# Swapping side chains on a nanobody against a DUF2225 protein

The target is a DUF2225 domain-containing protein from Bacilli: MIYELQPLYDKEVCCLFCEMPFQTKRMRSRFVRVNKIHSDFYTEYKDASLNPVFYEVDVCPHCGFASTEMFNKYFPPGTKAIILEQFQKWKTQDFGRERSVEDAIRTMKLGVLSAMLKKEKNIVIAGLCLRLAWMFRLLKDTEQERRFLEKALLQYEASYQQSDYLKTQMTDMRVLYLIGELSRRLEDEDNAIRYFSRVIQHENKSVERKLVEMAREQWHLIRDKEKVAAVN

The starting nanobody is: QLQLVESGGGLVQPGGSLRLSCEASGFTNGKYRNAWYRQAPGKQRELVAFITTDGLPFYADSVKGRFTISRDNAKNTVYLQMNSLRPEDTAIYYCAKRDVENYPSGSQYWGKGTPVTVSS

The predicted pose of the binder on its target:
Amino acid sequence: MIYELQPLYDKEVCCLFCEMPFQTKRMRSRFVRVNKIHSDFYTEYKDASLNPVFYEVDVCPHCGFASTEMFNKYFPPGTKAIILEQFQKWKTQDFGRERSVEDAIRTMKLGVLSAMLKKEKNIVIAGLCLRLAWMFRLLKDTEQERRFLEKALLQYEASYQQSDYLKTQMTDMRVLYLIGELSRRLEDEDNAIRYFSRVIQHENKSVERKLVEMAREQWHLIRDKEKVAAVN
Amino acid sequence: QLQLVESGGGLVQPGGSLRLSCEASGFTNGKYRNAWYRQAPGKQRELVAFITTDGLPFYADSVKGRFTISRDNAKNTVYLQMNSLRPEDTAIYYCAKRDVENYPSGSQYWGKGTPVTVSS
């Protein structure tokens, strides 16, 4: 075995909550080969066993607190006591090794719990819920996928209403687009059209032309369905 | 100049109790995580308990409910109350102190250790 050729490597990180260092896996970028990116940004990789999304959530083996790089380092007053109480029965578990999709789901659920208890922004919780939906899509579990698409949509809508995506890598147009696309996937076509129209007509439409193109494509898919339904 | 000195170890019967102390000197300014580790003969050093910069205690699975870590900042001392001791708790116990503001580049400091023997 040649270590410099392995897809996964160990990275030392520091737990935001209990302050202990631990090792967790990261995927080397040269092994990440994209096959297709879907309209909700779900990514298919050329090698399904080499999926970097599985490793986005760090889970501390000592205390169970789970976080992503989107988490704020600051803990609001009172949140540490609540987290300590909720995780006091944590048994040492090592998610810092190679992860199955089931392991990834467990880490993401811990991430949602940690984000909620820490009072992380809606945009952070939304992203985790969407990733959970993607993991259940990989498992072909349509019921659980739909459940987490619904949770993601609610969180993206709350994020937009509170503008809590500001100063993140998420743009106004991307949040609007995701609300529209998740609405479409959940068969709320009226809401989907409303939000896609807002993307298409957005003041920054010339800056993010790819999102405008994507919104138009999804808008047309809805309109084409309406035409077929009206004839029949 | 920076020193950690453990005390309170010794020989005790199964089911007994000991209280370990770790007195720090020469440490000023900064935020430190305090920890207790142990090393049994022929085994690797393992984390037993730790207390965060803001006073939250954590424990290894093997000692939860039996051991209690605490800190007295006025005395610059960290304690480990060990109750319901078992033969597998026999080890040299080390205190450690780490500057978490400069992580990952911050240094971890170690005491010389205090032996604990639990034997009938």

The site centres on target F17, C18, E19, M20 and P21, a stretch running from loop into strand, with target E12, C14, H62 and C63 nearby. It extends to helical K80 and L84 and a loop carrying W90, K91 and T92. The nanobody meets it mainly through CDR2, helped by the framework, CDR1 and CDR3.

Numbering is sequential along each chain and follows no antibody scheme. All structures and binding effects here are computed rather than measured, so they may be mistaken. Each round starts from the best design so far, which I'll call the template.

## Round 1: S107F

Binder S107, in CDR3, has no lasting contact with the target. If S107F is made, predicted binding is far poorer. The variant cannot be placed reliably on the target, so contacts don't explain the loss, though a bulky ring might disturb the CDR3 loop. S107 stays.

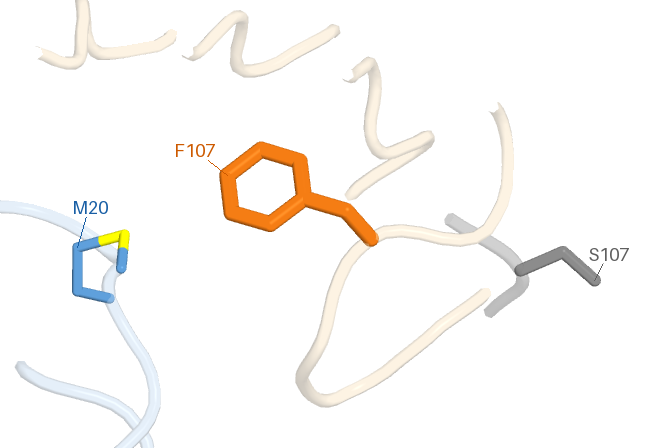
S107F laid onto the earlier design's pose near target M20, with the old side chain gray, the new one orange and target residues blue. The close-ups each come from a single predicted structure, whose polar contacts are dashed; the discussion ignores those that don't recur across predictions.

## Round 2: K31R

Binder K31, in CDR1, makes no steady contact. Versus the template, K31R is predicted to bind about equally well. Arginine keeps the charge and finds no partner either. Elsewhere, binder Y103 gains a hydrogen bond to the target V13 backbone, without evident benefit. K31 stays.

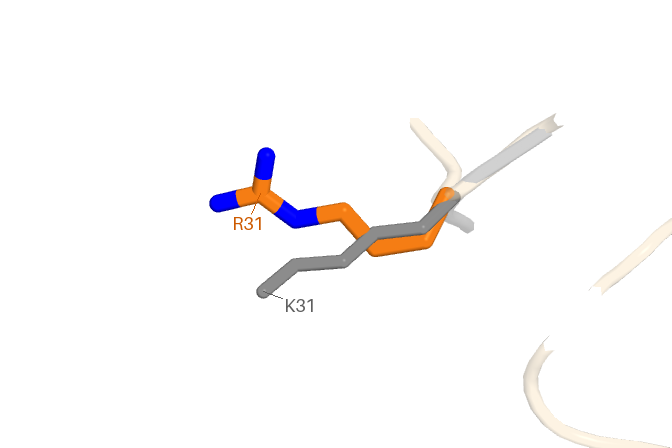
K31R, with no target residue close enough to draw.

## Round 3: Y103K

Binder Y103, in CDR3, hydrogen-bonds to target E12 and rests against C14 and P21. The model estimates that Y103K leaves binding roughly unchanged. Lysine holds none of those contacts, which suggests that they contribute little overall. The template keeps Y103.

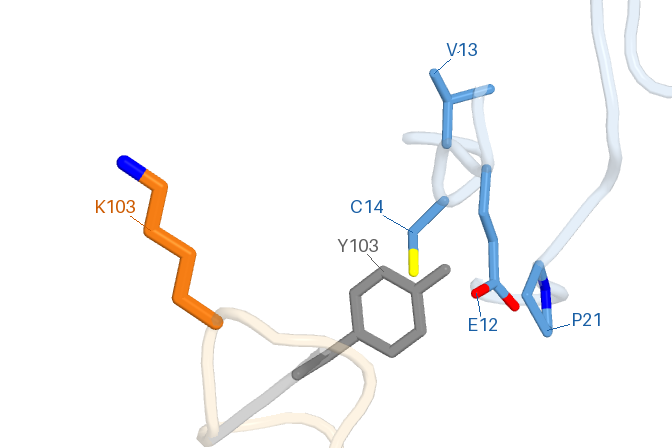
Y103K with target E12, V13, C14 and P21.

## Round 4: L56Y+F58W

In CDR2, binder L56 lies against target F17 and K80, while binder F58 covers target F17, C18, C63 and L84. Next to the template, the L56Y+F58W variant is expected to bind far worse. No dependable complex emerges. Both swaps add bulk and may overcrowd this largely hydrophobic patch, but this round cannot apportion blame. Neither is kept.

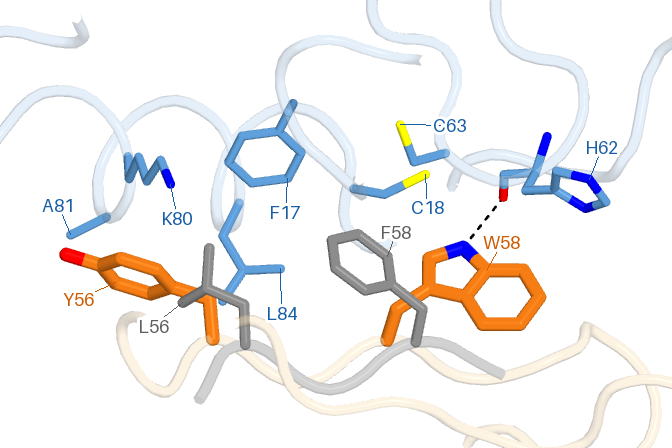
L56Y+F58W with target F17, C18, H62, C63, K80, A81 and L84.

## Round 5: T53S+D99N

Binder T53, in CDR2, touches target E19 and hydrogen-bonds to it through both backbone and side chain. Binder D99, in CDR3, has no steady partner. The affinity prediction for T53S+D99N is an improvement over the template.

S53 keeps the hydrogen bonds while shedding threonine's packing, N99 remains out of contact, and binder V100 now meets target E19. Losing the methyl group may let the loops settle around E19, or losing a negative charge may ease the approach to that glutamate. Neither swap is tested alone, and both enter the template.

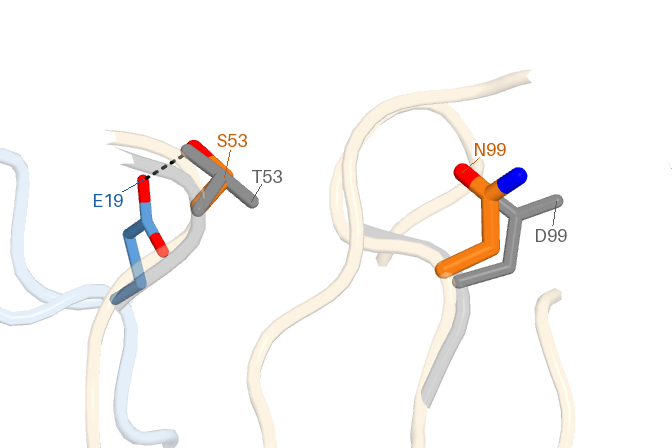
T53S+D99N with target E19.

## Round 6: T52Y

Binder T52, in CDR2, sits against target C18 and E19. On a quick read of the prediction, T52Y seems to hurt binding badly. The model finds no convincing way to dock it, plausibly because a tyrosine ring cannot fit where threonine already meets the target. The swap is dropped.

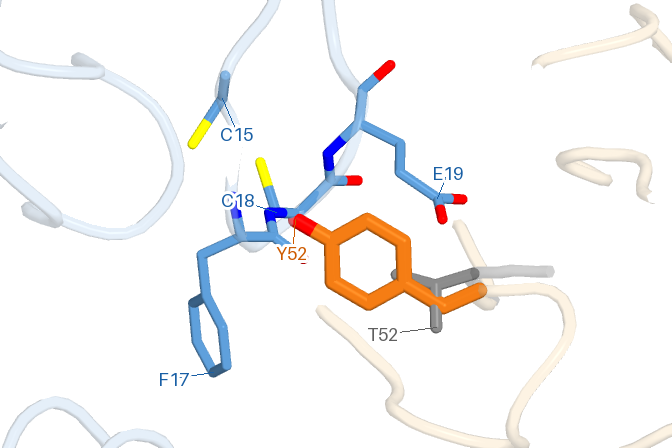
T52Y laid onto the earlier design's pose, with target C15, F17, C18 and E19.

## Round 7: F58W

This time binder F58 changes alone, at its seat on target F17, C18, C63 and L84. With F58W, computed binding is far poorer, and again there is no trustworthy pose. The patch probably accommodates a phenyl ring but not the larger indole. This swap could account for round 4 by itself, leaving the effect of L56Y unknown. F58 stays.

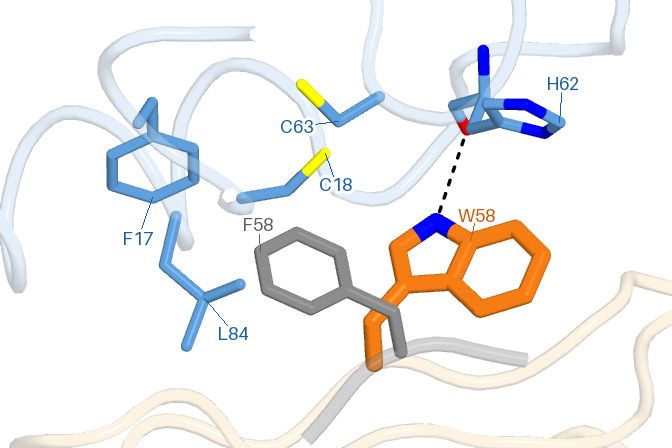
F58W with target F17, C18, H62, C63 and L84.

## Round 8: D54N

Binder D54, in CDR2, forms a salt bridge with target K80 but also lies near the like charge of target E19. Against the template, D54N is predicted to bind far worse, and its placement becomes uncertain. A neutral amide removes repulsion and charge attraction together, so my inference is that the salt bridge is worth much more than the repulsion costs. D54 stays.

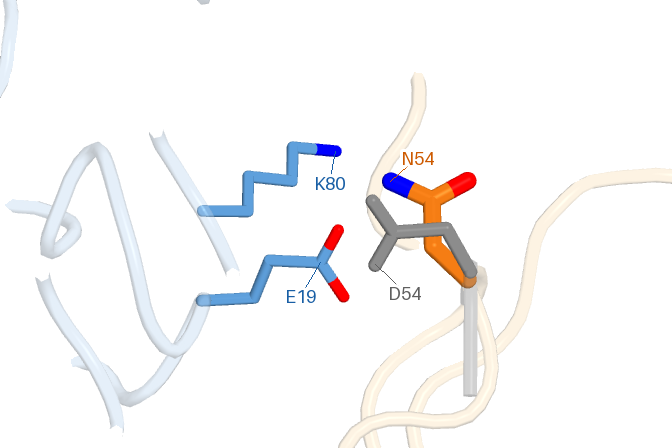
D54N with target E19 and K80.

## Round 9: R33L

Binder R33, in CDR1, leans on target M20. The model estimates that R33L boosts binding by a large margin.

Leucine contacts both target E19 and M20. CDR3 contacts shift too: binder R98 now rests on target P21, while binder Y103 loses P21 and its hydrogen bond to target E12. A compact hydrophobic side chain likely suits the methionine better than arginine, whose charge is costly to shield from water. R33L joins the template.

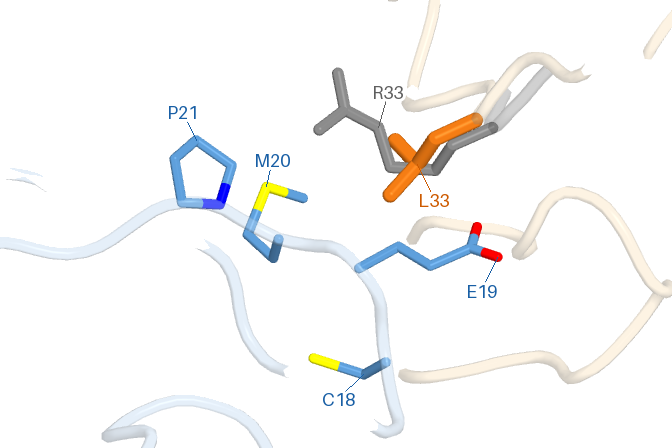
R33L with target C18, E19, M20 and P21.

## Round 10: N102D+S105F

Neither binder N102 nor S105, both in CDR3, steadily touches the target. Next to the template, the N102D+S105F variant binds worse in the model.

D102 still has no partner, whereas F105 spreads across target E12, V13, C14 and P21. Those added contacts don't explain the decline. The new negative charge may be unwelcome near the target's glutamates, or the ring may strain the loop. Both swaps are dropped.

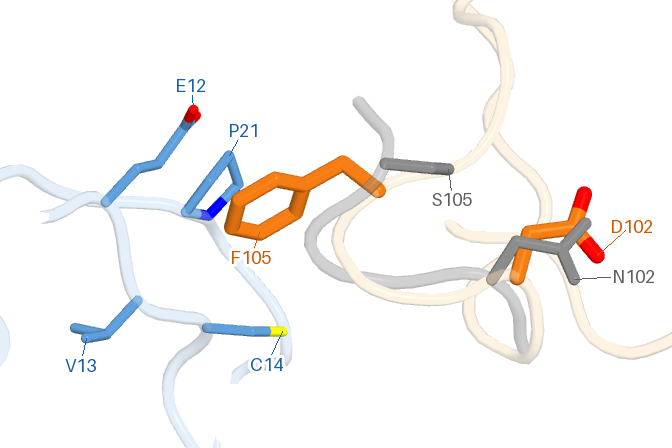
N102D+S105F with target E12, V13, C14 and P21.

## Round 11: T52S

Binder T52 still presses against target C18 and E19. For T52S, predicted affinity improves on the template.

Serine only grazes those residues, and framework D61 of the binder regains the packing against target T92 that it had at the start. Read alongside T52Y, this suggests a tight spot where a smaller side chain lets the rest of the interface seat properly. T52S is carried forward.

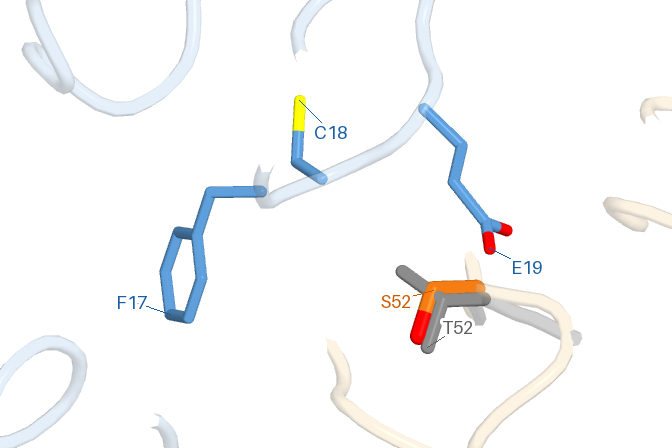
T52S with target F17, C18 and E19.

## Round 12: Y103P

By now binder Y103 touches only target C14. At a glance, Y103P looks about neutral for predicted binding. Proline keeps the C14 contact. Since lysine was also tolerated on an earlier template, this position seems to ask little of its side chain. Y103 stays.

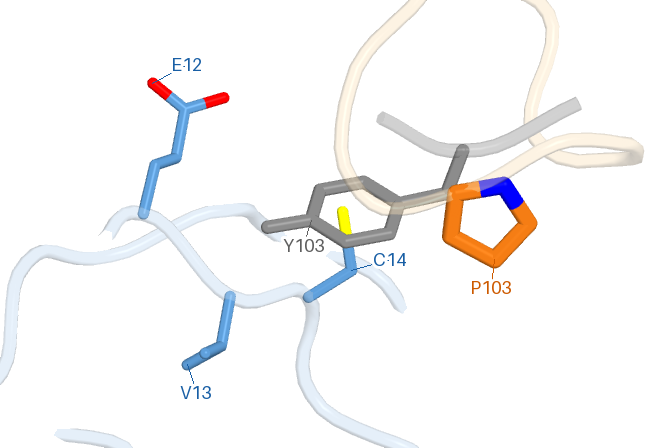
Y103P with target E12, V13 and C14.

## Round 13: L33N+R98M

Binder L33 lies against target E19 and M20, and binder R98 against target P21. If L33N+R98M is made, binding is expected to be far poorer.

N33 hydrogen-bonds to the target E19 backbone but gives up leucine's packing. M98 only brushes target E19 and P21, and binder Y103 returns to P21. Lost hydrophobic contact with M20 would fit round 9, although R98M may share the blame. Neither is kept.

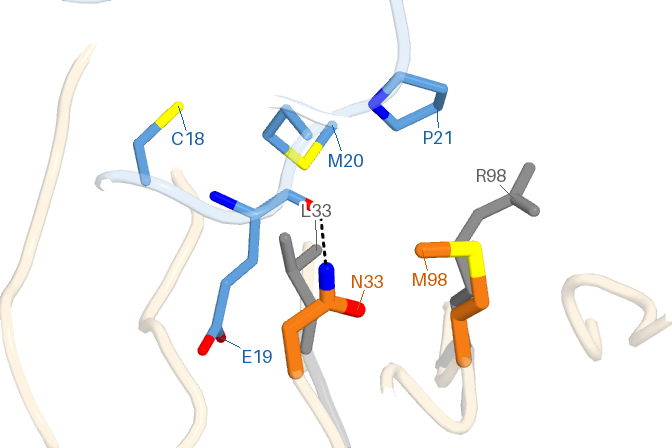
L33N+R98M with target C18, E19, M20 and P21.

## Round 14: R98K

Here binder R98, the CDR3 residue resting on target P21, changes alone. Versus the template, R98K is modelled as binding about equally well. Lysine keeps the P21 contact, so either long, positive side chain appears to serve. Whether the charge itself matters remains open. R98 stays.

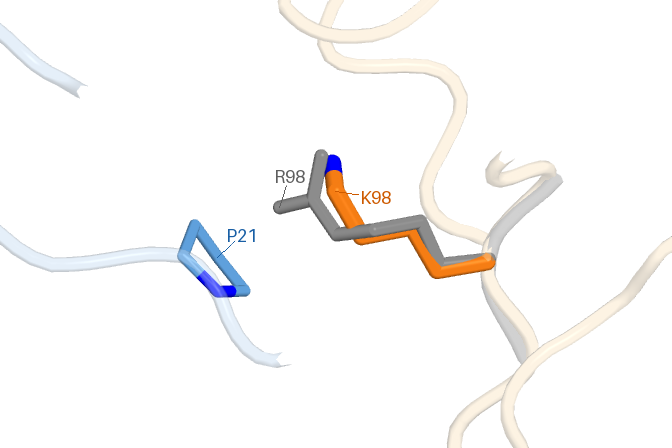
R98K with target P21.

## The resulting design

The best design is the round 11 template, R33L+T52S+T53S+D99N. It is predicted to bind far better than the starting nanobody, and its interface is modelled with confidence.

Its sequence is: QLQLVESGGGLVQPGGSLRLSCEASGFTNGKYLNAWYRQAPGKQRELVAFISSDGLPFYADSVKGRFTISRDNAKNTVYLQMNSLRPEDTAIYYCAKRNVENYPSGSQYWGKGTPVTVSS

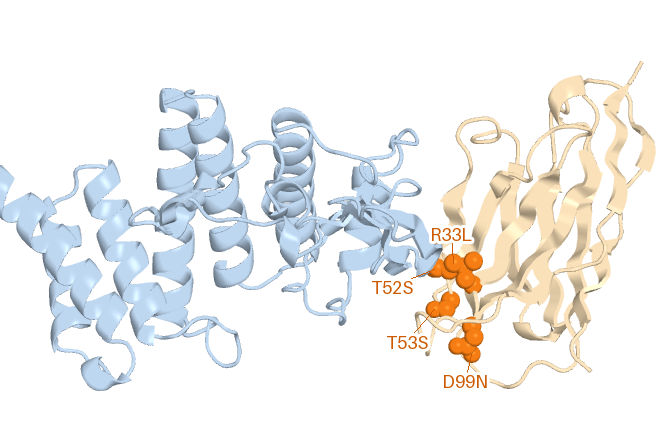
The whole final complex, with the target pale blue, the binder pale orange and the side chains of R33L+T52S+T53S+D99N as orange spheres.

## What this target wants from a binder

The predictions favor hydrophobic cover for target M20, supplied by binder L33, L47 and F50, and for target F17, supplied by binder L56 and F58. Leucine at 33 is the clearest single gain, and 58 does much better as phenylalanine than as tryptophan. L47 and F50 are never varied, and L56 never alone, so their roles rest on modelled contacts. The same goes for binder D61 and K64, which hydrogen-bond to the target's W90 to T92 loop.

Around target E19, the predictions favor small polar residues: serine at binder 52 and a hydrogen-bonding residue at 53, where serine helps as part of T53S+D99N. They also favor a negative charge at binder 54, facing target K80. In CDR3, arginine or lysine serves at 98, and 103 is tolerant.

The swaps to avoid, on these predictions, are added bulk at binder 52 or 58, a neutral amide at 54, phenylalanine at 107, and the pairs L33N+R98M and N102D+S105F. Extra contacts alone are a poor guide: the variant with F105 gains them and loses predicted affinity, while S52 touches less and improves it.